# Mutating a nanobody against Planctomycetales thioredoxin

Our target is thioredoxin from Planctomycetales: MNAINVNGTNFKEQVELANGPVLVDFWAPWCGPCRAMTGVVDEVAEAMDGQARVVKANVDETGSAAARYGIQAIPAFLVLEGGEVKERLTGVVTRETILDALRAHLSS

Our starting nanobody, numbered sequentially along its chain: QVQLQESGGGLVQAGGSLRLSCAASGSISSIDSMTWYRQAPGKQREWVATMWRGGSAYYASSVEGRFTLSRDNAKNTVYLQMNSLKPEDTAVYYCNLWDEYADYWGQGTQVTVSS

Computed backbone of the complex, before any changes:
């Protein structure tokens, strides 16, 4: 399953109330480095299918979500579980960095 | 070599208005985000508002409806219009600006709202 696009109307349900860990990719279409990360994020979503949810949150469409989590620069990645930040990655990062962050929080 | 200059602070009576400016100079190609923070003496720095390059703007609940961000791309300047000011808005206001590569901070501008 590919990454799910979220917005201000479904962020809480898809991310904060989701069961298990969620990777949130904060991005925007005007952000060149964010667009370069699209393939990496889709690969992570495919690798984590059934284990962790991967969502993309366009900062121009997700209301105050970025601000609530202290995001003022993109790309930025959060691993959330139950609405609680477990990992925070800022800037362009490798696929393996994101996978390691998610794998650290997979349930037994 | 980006430099930020805040201006527009001062002393104002409760109910009054001020407009803060954050002007960027130097080799800046675009503004990806601009954020205003404020800090009152003895308190932690507080997020006030953020504007993203795409035009969206978000505000802390304490200022929503009273403060408005706007941007003049020709001048590389972002404004914070502060209306219906209250004594609890008294603080040093800082702008934080991100371009694609790095962030920059101004030195702050004092806003004092008297009752």

Every structure and outcome here is a computer prediction, and none rests on a binding measurement.

## Ser33Ile + Gly54Ser

We begin with Ser33Ile + Gly54Ser, which is predicted to diminish binding sharply. The binder's Ser33, in CDR1, hydrogen-bonds to the backbone of target Gln72, something isoleucine's side chain cannot do. Gly54, in CDR2, only grazes target Trp30 and Asp60. The variant cannot be placed reliably, so the starting design remains the current lead.

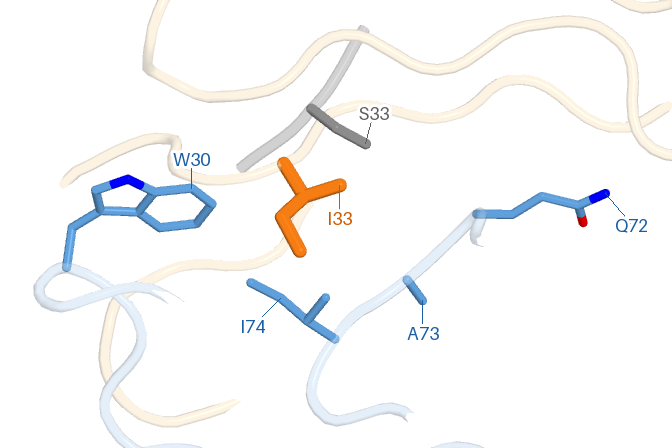
Ser33Ile near target Trp30, Gln72, Ala73 and Ile74, with the old side chain gray, the new one orange and the target's residues blue. Only one of the repeated predictions is pictured each time, with dashes for its possible hydrogen bonds; the text follows the consensus of the predictions, so the two can differ.

## Ser33Lys + Trp98Phe

Ser33Lys + Trp98Phe is also predicted to diminish binding greatly. A long, charged side chain replaces the serine, while CDR3 gives up some of the aromatic surface it lays against target Gln72 and Ala73. Either could matter, but the modelled complex is too uncertain to say.

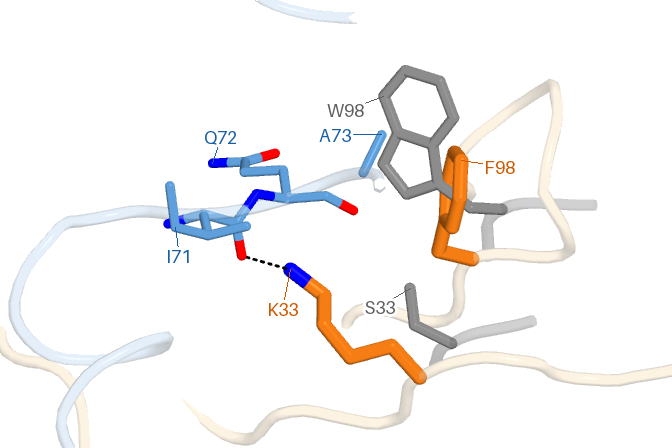
Trp98Phe and Ser33Lys with target Ile71, Gln72 and Ala73.

## Ser33Gly + Gly54Glu

With Ser33Gly + Gly54Glu, predicted binding diminishes. The nanobody sits differently, and neither new residue keeps a consistent hold on the target. Glycine adds no bulk, so losing the serine hydroxyl may be costly in itself, although glutamate near target Asp60 could also be unwelcome.

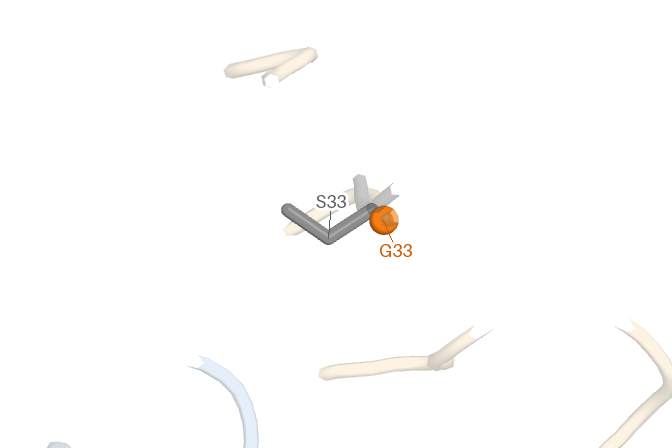
Ser33Gly, with the old binder laid onto the new pose and no target residue close enough to draw.

## Arg53Leu + Tyr58Asn

In CDR2, Arg53Leu + Tyr58Asn is predicted to diminish binding severely. In the current lead, Arg53 rests against target Trp30, while Tyr58 hydrogen-bonds to the backbone of target Val59 and covers Gly63 and Ser64. Asparagine may be too short to do both jobs, though no dependable complex emerges to show it.

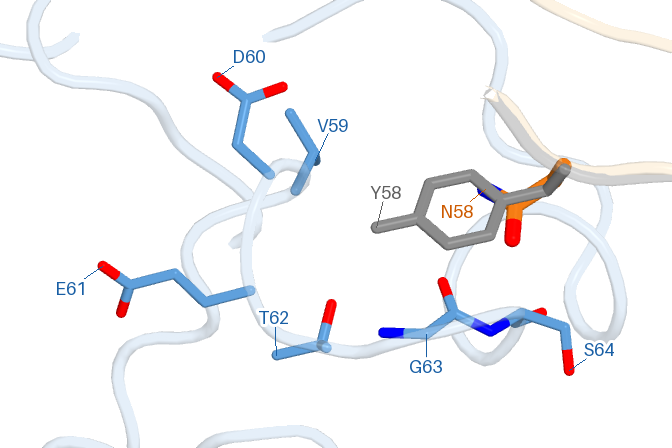
Tyr58Asn laid onto the earlier design's pose, beside target Val59 through Ser64.

## Thr35Val + Tyr58Thr

Thr35Val + Tyr58Thr brings another steep fall in predicted binding. Valine keeps the shape of CDR1's Thr35, which brushes target Gln72, but lacks its hydroxyl. Threonine at 58 has a hydroxyl without tyrosine's reach. The variant's placement is unresolved.

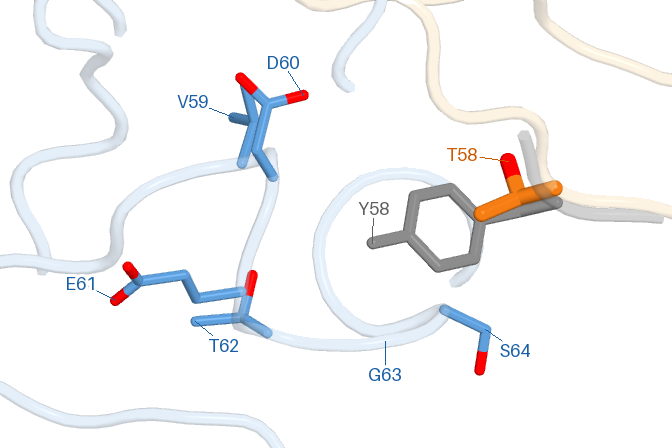
Thr35Val's companion mutation, Tyr58Thr, laid onto the earlier design's pose beside target Val59 through Ser64.

## Ser56Lys + Glu100Met

Next, Ser56Lys + Glu100Met is predicted to diminish binding. Lysine might seem a natural partner for target Asp60, yet it hardly reaches it, whereas CDR2's Ser56 makes a close hydrogen bond. In CDR3, Met100 trades glutamate's contact with target Pro33 for Trp30 and Cys31.

The binder's Trp98 shifts from target Gln72 toward Trp30 and Ile74, and its Tyr58 loses the bond to target Val59. The new nonpolar contacts apparently do not repay these losses.

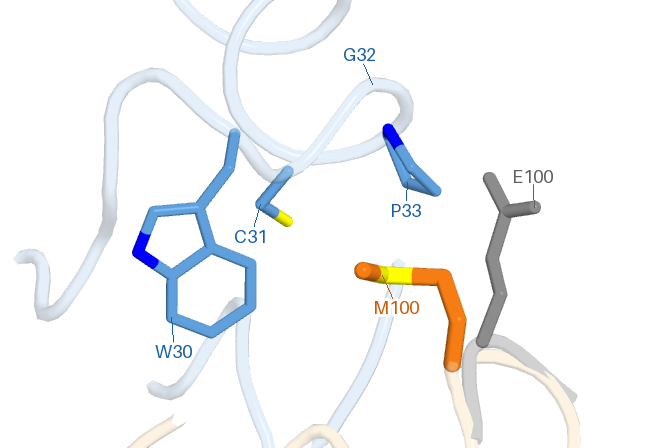
Glu100Met with target Trp30, Cys31, Gly32 and Pro33.

## Asp32Trp + Tyr58Met

Predicted binding diminishes with Asp32Trp + Tyr58Met. In CDR1, Asp32 touches only target Trp30, while tryptophan also reaches Cys31, Pro33 and Ile74. Met58 lies against target Gly63, Ala66 and Ala67, giving up Ser64 and the hydrogen bond to Val59. Notice that touching more of the target does not guarantee a better design.

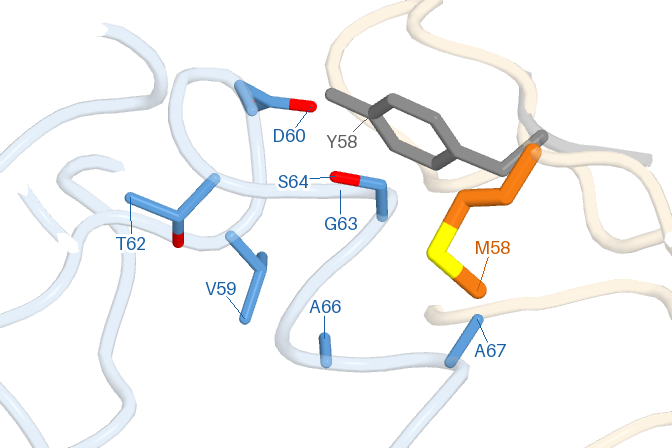
Tyr58Met among target Val59, Asp60, Gly63, Ser64, Ala66 and Ala67.

## Asp32Val + Trp52Val

Asp32Val + Trp52Val is predicted to diminish binding drastically, leaving no trustworthy arrangement of the two proteins. CDR2's Trp52 spans target Trp30, Val59, Ile71, Gln72 and Ile74, a largely hydrophobic patch. Valine probably fills too little of it, though the loss of the binder's Asp32 may contribute.

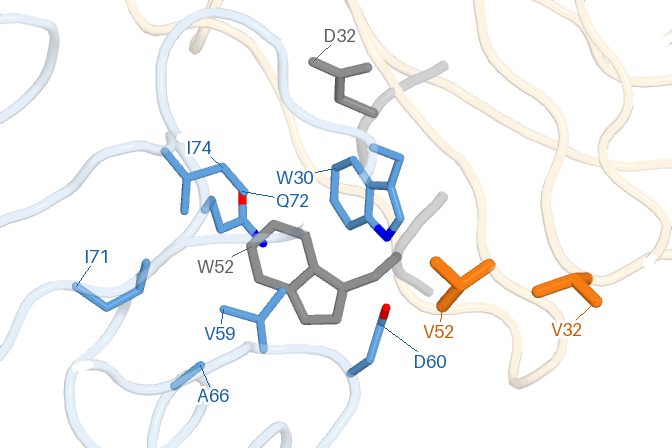
Trp52Val and Asp32Val with target Trp30, Val59, Ile71, Gln72 and Ile74.

## Thr35Ile + Tyr58Gln

For Thr35Ile + Tyr58Gln, the prediction is greatly diminished binding. Isoleucine puts nonpolar bulk near target Gln72. Glutamine could donate a hydrogen bond, but it is flexible and has no ring to lay over target Gly63. With the docking uncertain, both explanations remain guesses.

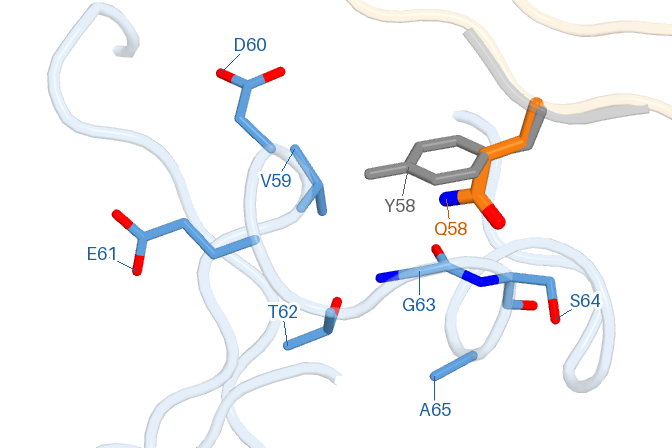
Tyr58Gln laid onto the earlier design's pose, beside target Val59 through Ala65.

## Asp32Trp + Ser56Lys

Asp32Trp + Ser56Lys is predicted to diminish binding markedly. We have seen each mutation in a milder setback, but together they yield no convincing complex. Adding bulk beside target Trp30 while removing the serine that bonds to target Asp60 may disturb too much at once.

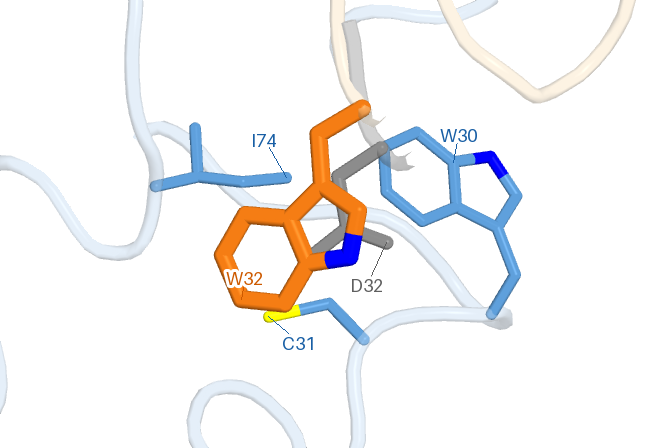
Asp32Trp with target Trp30, Cys31 and Ile74.

## Asp32Tyr + Ala57Thr

Asp32Tyr + Ala57Thr diminishes predicted binding. Tyr32 keeps the contact with target Trp30 and adds Cys31, while CDR2 position 57 makes no lasting contact before or after. The binder's Tyr58 even gains a hydrogen bond to the backbone of target Gly63, so the contacts do not explain the decline.

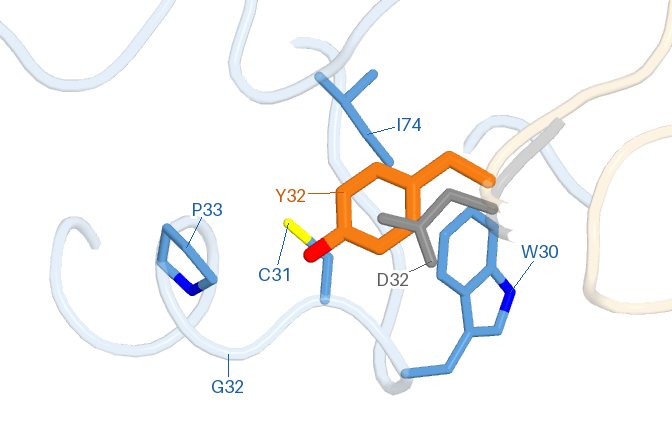
Asp32Tyr with target Trp30, Cys31, Gly32, Pro33 and Ile74.

## Asp32Glu + Ser56His

Asp32Glu + Ser56His is predicted to diminish binding heavily. Glutamate preserves the charge beside target Trp30 but lengthens the side chain, and histidine puts a ring where a small hydroxyl meets target Asp60. Size may be the trouble, though the variant's position is too doubtful to tell. We still hold the starting design.

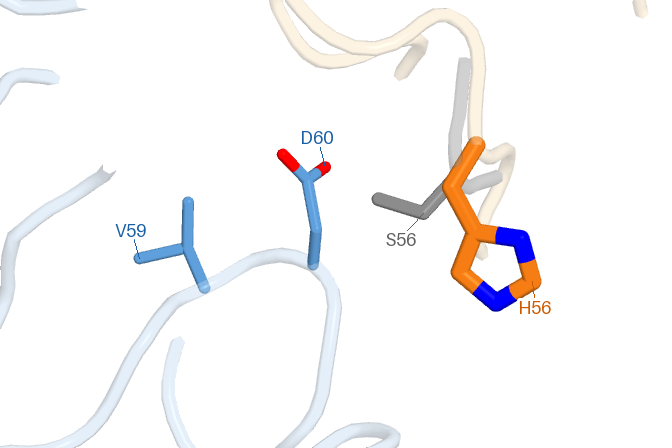
Ser56His laid onto the earlier design's pose, near target Val59 and Asp60.

## Glu100Gln + Asp103Gln

In CDR3, Glu100Gln + Asp103Gln is predicted to boost binding. Gln100 touches target Pro33 just as glutamate does, and position 103 has no regular partner in either design. Elsewhere, the binder's Trp52 gains a contact with target Ala73.

These small changes explain little. Removing two negative charges may suit a target that is itself acidic overall, but we cannot divide the credit. This variant becomes the current lead.

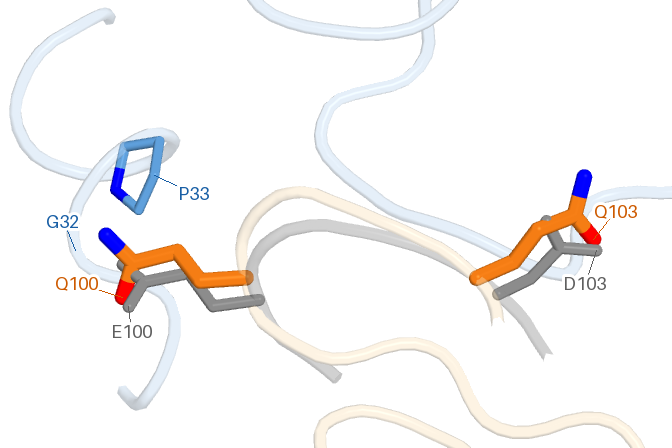
Glu100Gln and Asp103Gln with target Gly32 and Pro33.

## Asp32Leu + Tyr58Ile

On that background, Asp32Leu + Tyr58Ile is predicted to diminish binding steeply. Both new side chains are purely hydrocarbon. Leucine replaces the charge beside target Trp30, and isoleucine cannot reproduce tyrosine's bond to target Val59. No credible binding arrangement appears, and the current lead stands.

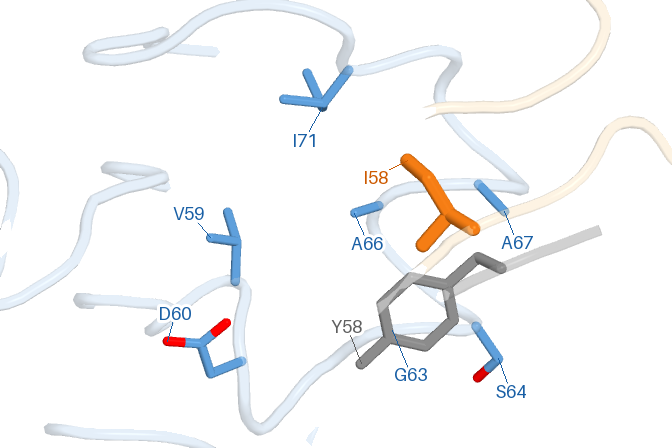
Tyr58Ile among target Val59, Asp60, Gly63, Ser64, Ala66, Ala67 and Ile71.

## Arg53Thr + Tyr58His

With Arg53Thr + Tyr58His, we get a predicted boost in binding. Thr53 preserves arginine's contact with target Trp30. His58 keeps tyrosine's hydrogen bond to the backbone of target Val59 and its contact with Gly63, then adds a bond to the Gly63 backbone and a contact with Asp60. A compact ring with two nitrogens plausibly suits this exposed backbone, although Thr53 may share the credit.

The effects spread. The binder's Asp32 leaves target Trp30 to touch Ala73 and hydrogen-bond to the Ile74 backbone, and its Thr35 now bonds to target Gln72. Meanwhile, binder Trp52 lets go of target Ala73, and binder Gln100 of target Pro33. We carry both mutations forward in the current lead.

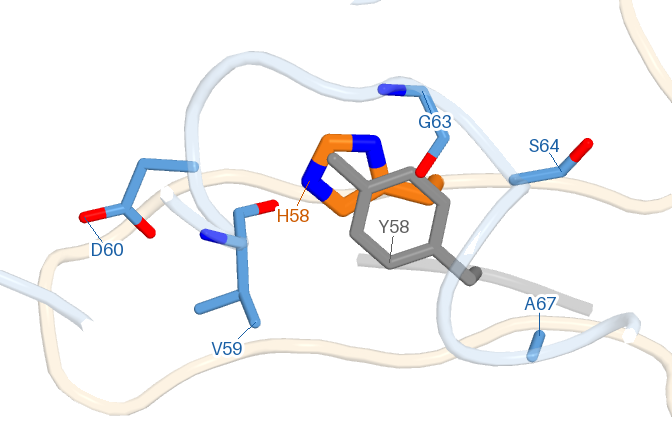
Tyr58His with target Val59, Asp60, Gly63, Ser64 and Ala67.

## Ser33Phe + Trp52Phe

Ser33Phe + Trp52Phe is predicted to diminish binding strongly. Phe33 has no hydroxyl for the backbone of target Gln72, and Phe52 offers a smaller ring to the patch around target Val59 and Ile74. The complex becomes unreliable, so we cannot tell whether phenylalanine at 52 would suffice alone.

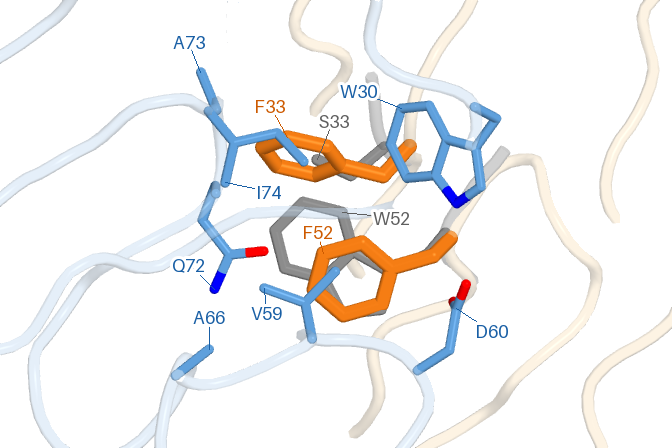
Trp52Phe and Ser33Phe laid onto the earlier design's pose, near target Trp30, Val59, Gln72, Ala73 and Ile74.

## Ser33Leu + His58Asn

Predicted binding diminishes sharply with Ser33Leu + His58Asn, and the nanobody's placement is again unclear. Leucine forfeits the side-chain bond to target Gln72. Asparagine can mimic some of histidine's hydrogen bonding, but perhaps not its fit against target Val59, Asp60 and Gly63.

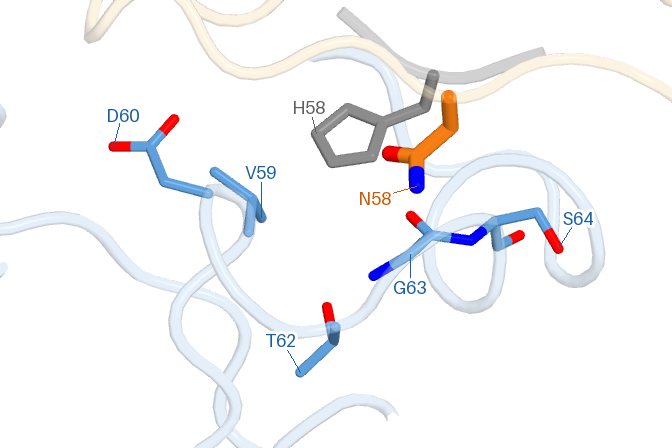
His58Asn laid onto the earlier design's pose, near target Val59, Asp60, Thr62, Gly63 and Ser64.

## Trp52Thr + His58Ile

Trp52Thr + His58Ile is predicted to diminish binding profoundly. CDR2 loses both the broad ring over the target's hydrophobic patch and the ring that bonds to target Val59 and Gly63. Short, branched side chains probably replace neither, and the docking is left in doubt.

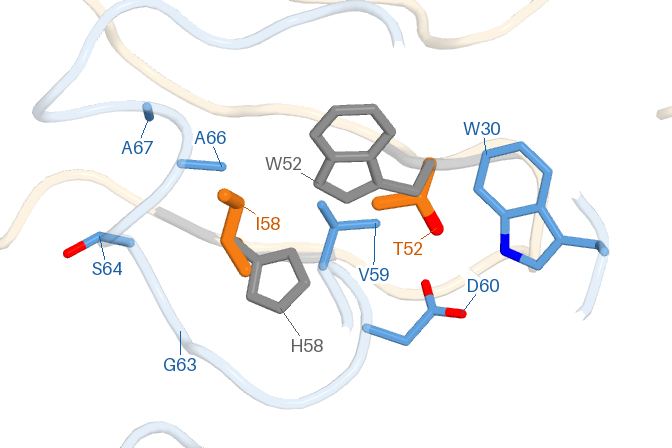
Trp52Thr and His58Ile laid onto the earlier design's pose, near target Trp30, Val59, Asp60, Gly63 and Ala67.

## Thr35Ser + Thr50Tyr

For Thr35Ser + Thr50Tyr, predicted binding is greatly diminished. In the current lead, Thr35 and CDR2's Thr50 both hydrogen-bond to target Gln72. Serine keeps a hydroxyl in about the same place, whereas tyrosine carries its own much farther out and may crowd the site. Without a well-defined complex, that remains an inference, and we keep the current lead.

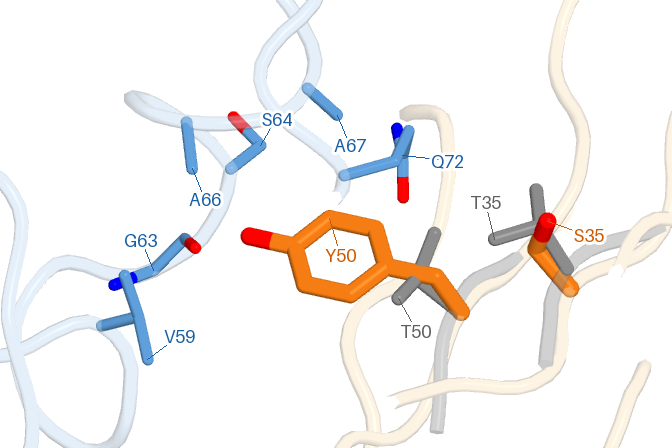
Thr50Tyr and Thr35Ser laid onto the earlier design's pose, near target Val59, Gly63, Ala66, Ala67 and Gln72.

## What this thioredoxin wants from a binder

The best design carries Arg53Thr + Tyr58His + Glu100Gln + Asp103Gln. It is predicted to bind far better than the start, and its interface is modelled with confidence.

Its sequence is: QVQLQESGGGLVQAGGSLRLSCAASGSISSIDSMTWYRQAPGKQREWVATMWTGGSAHYASSVEGRFTLSRDNAKNTVYLQMNSLKPEDTAVYYCNLWDQYAQYWGQGTQVTVSS

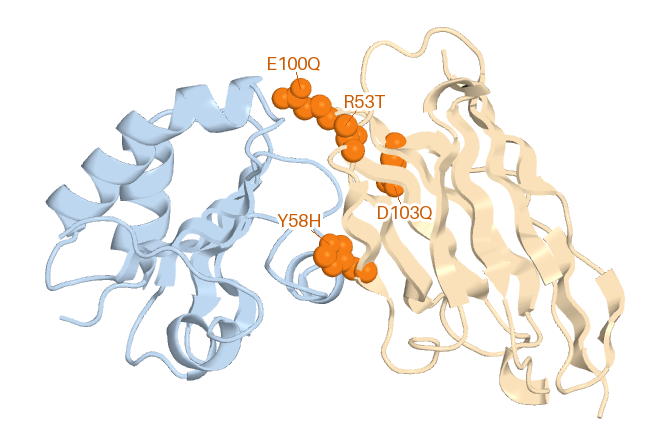
The final complex, with the target pale blue, the binder pale orange and the side chains that differ from the start as orange spheres.

Every round changes two residues, so lessons about single positions are tentative. The predictions favor broad aromatic side chains at the binder's core contacts: Trp52 over target Trp30, Val59, Ile71, Gln72 and Ile74, and Trp98 against target Gln72 and Ala73. Framework Trp47, never varied here, covers target Ser64 and Ala67.

Around these, they favor small polar residues on the binder. Ser33, Thr35 and Thr50 hydrogen-bond to target Gln72, Asp32 to the backbone of target Ile74, and Ser56 to target Asp60. Position 58 does best with a ring that can hydrogen-bond to the target backbone at Val59 and Gly63, namely histidine, paired here with Thr53 against target Trp30. Neutral glutamines at 100 and 103 are preferred to the original acidic pair.

The predictions argue against shrinking the binder's Trp52, replacing its Ser33, enlarging positions 32, 50 or 56, or giving up the ring at 58. Above all, they discourage trading well-placed hydrogen bonds for extra hydrophobic contact.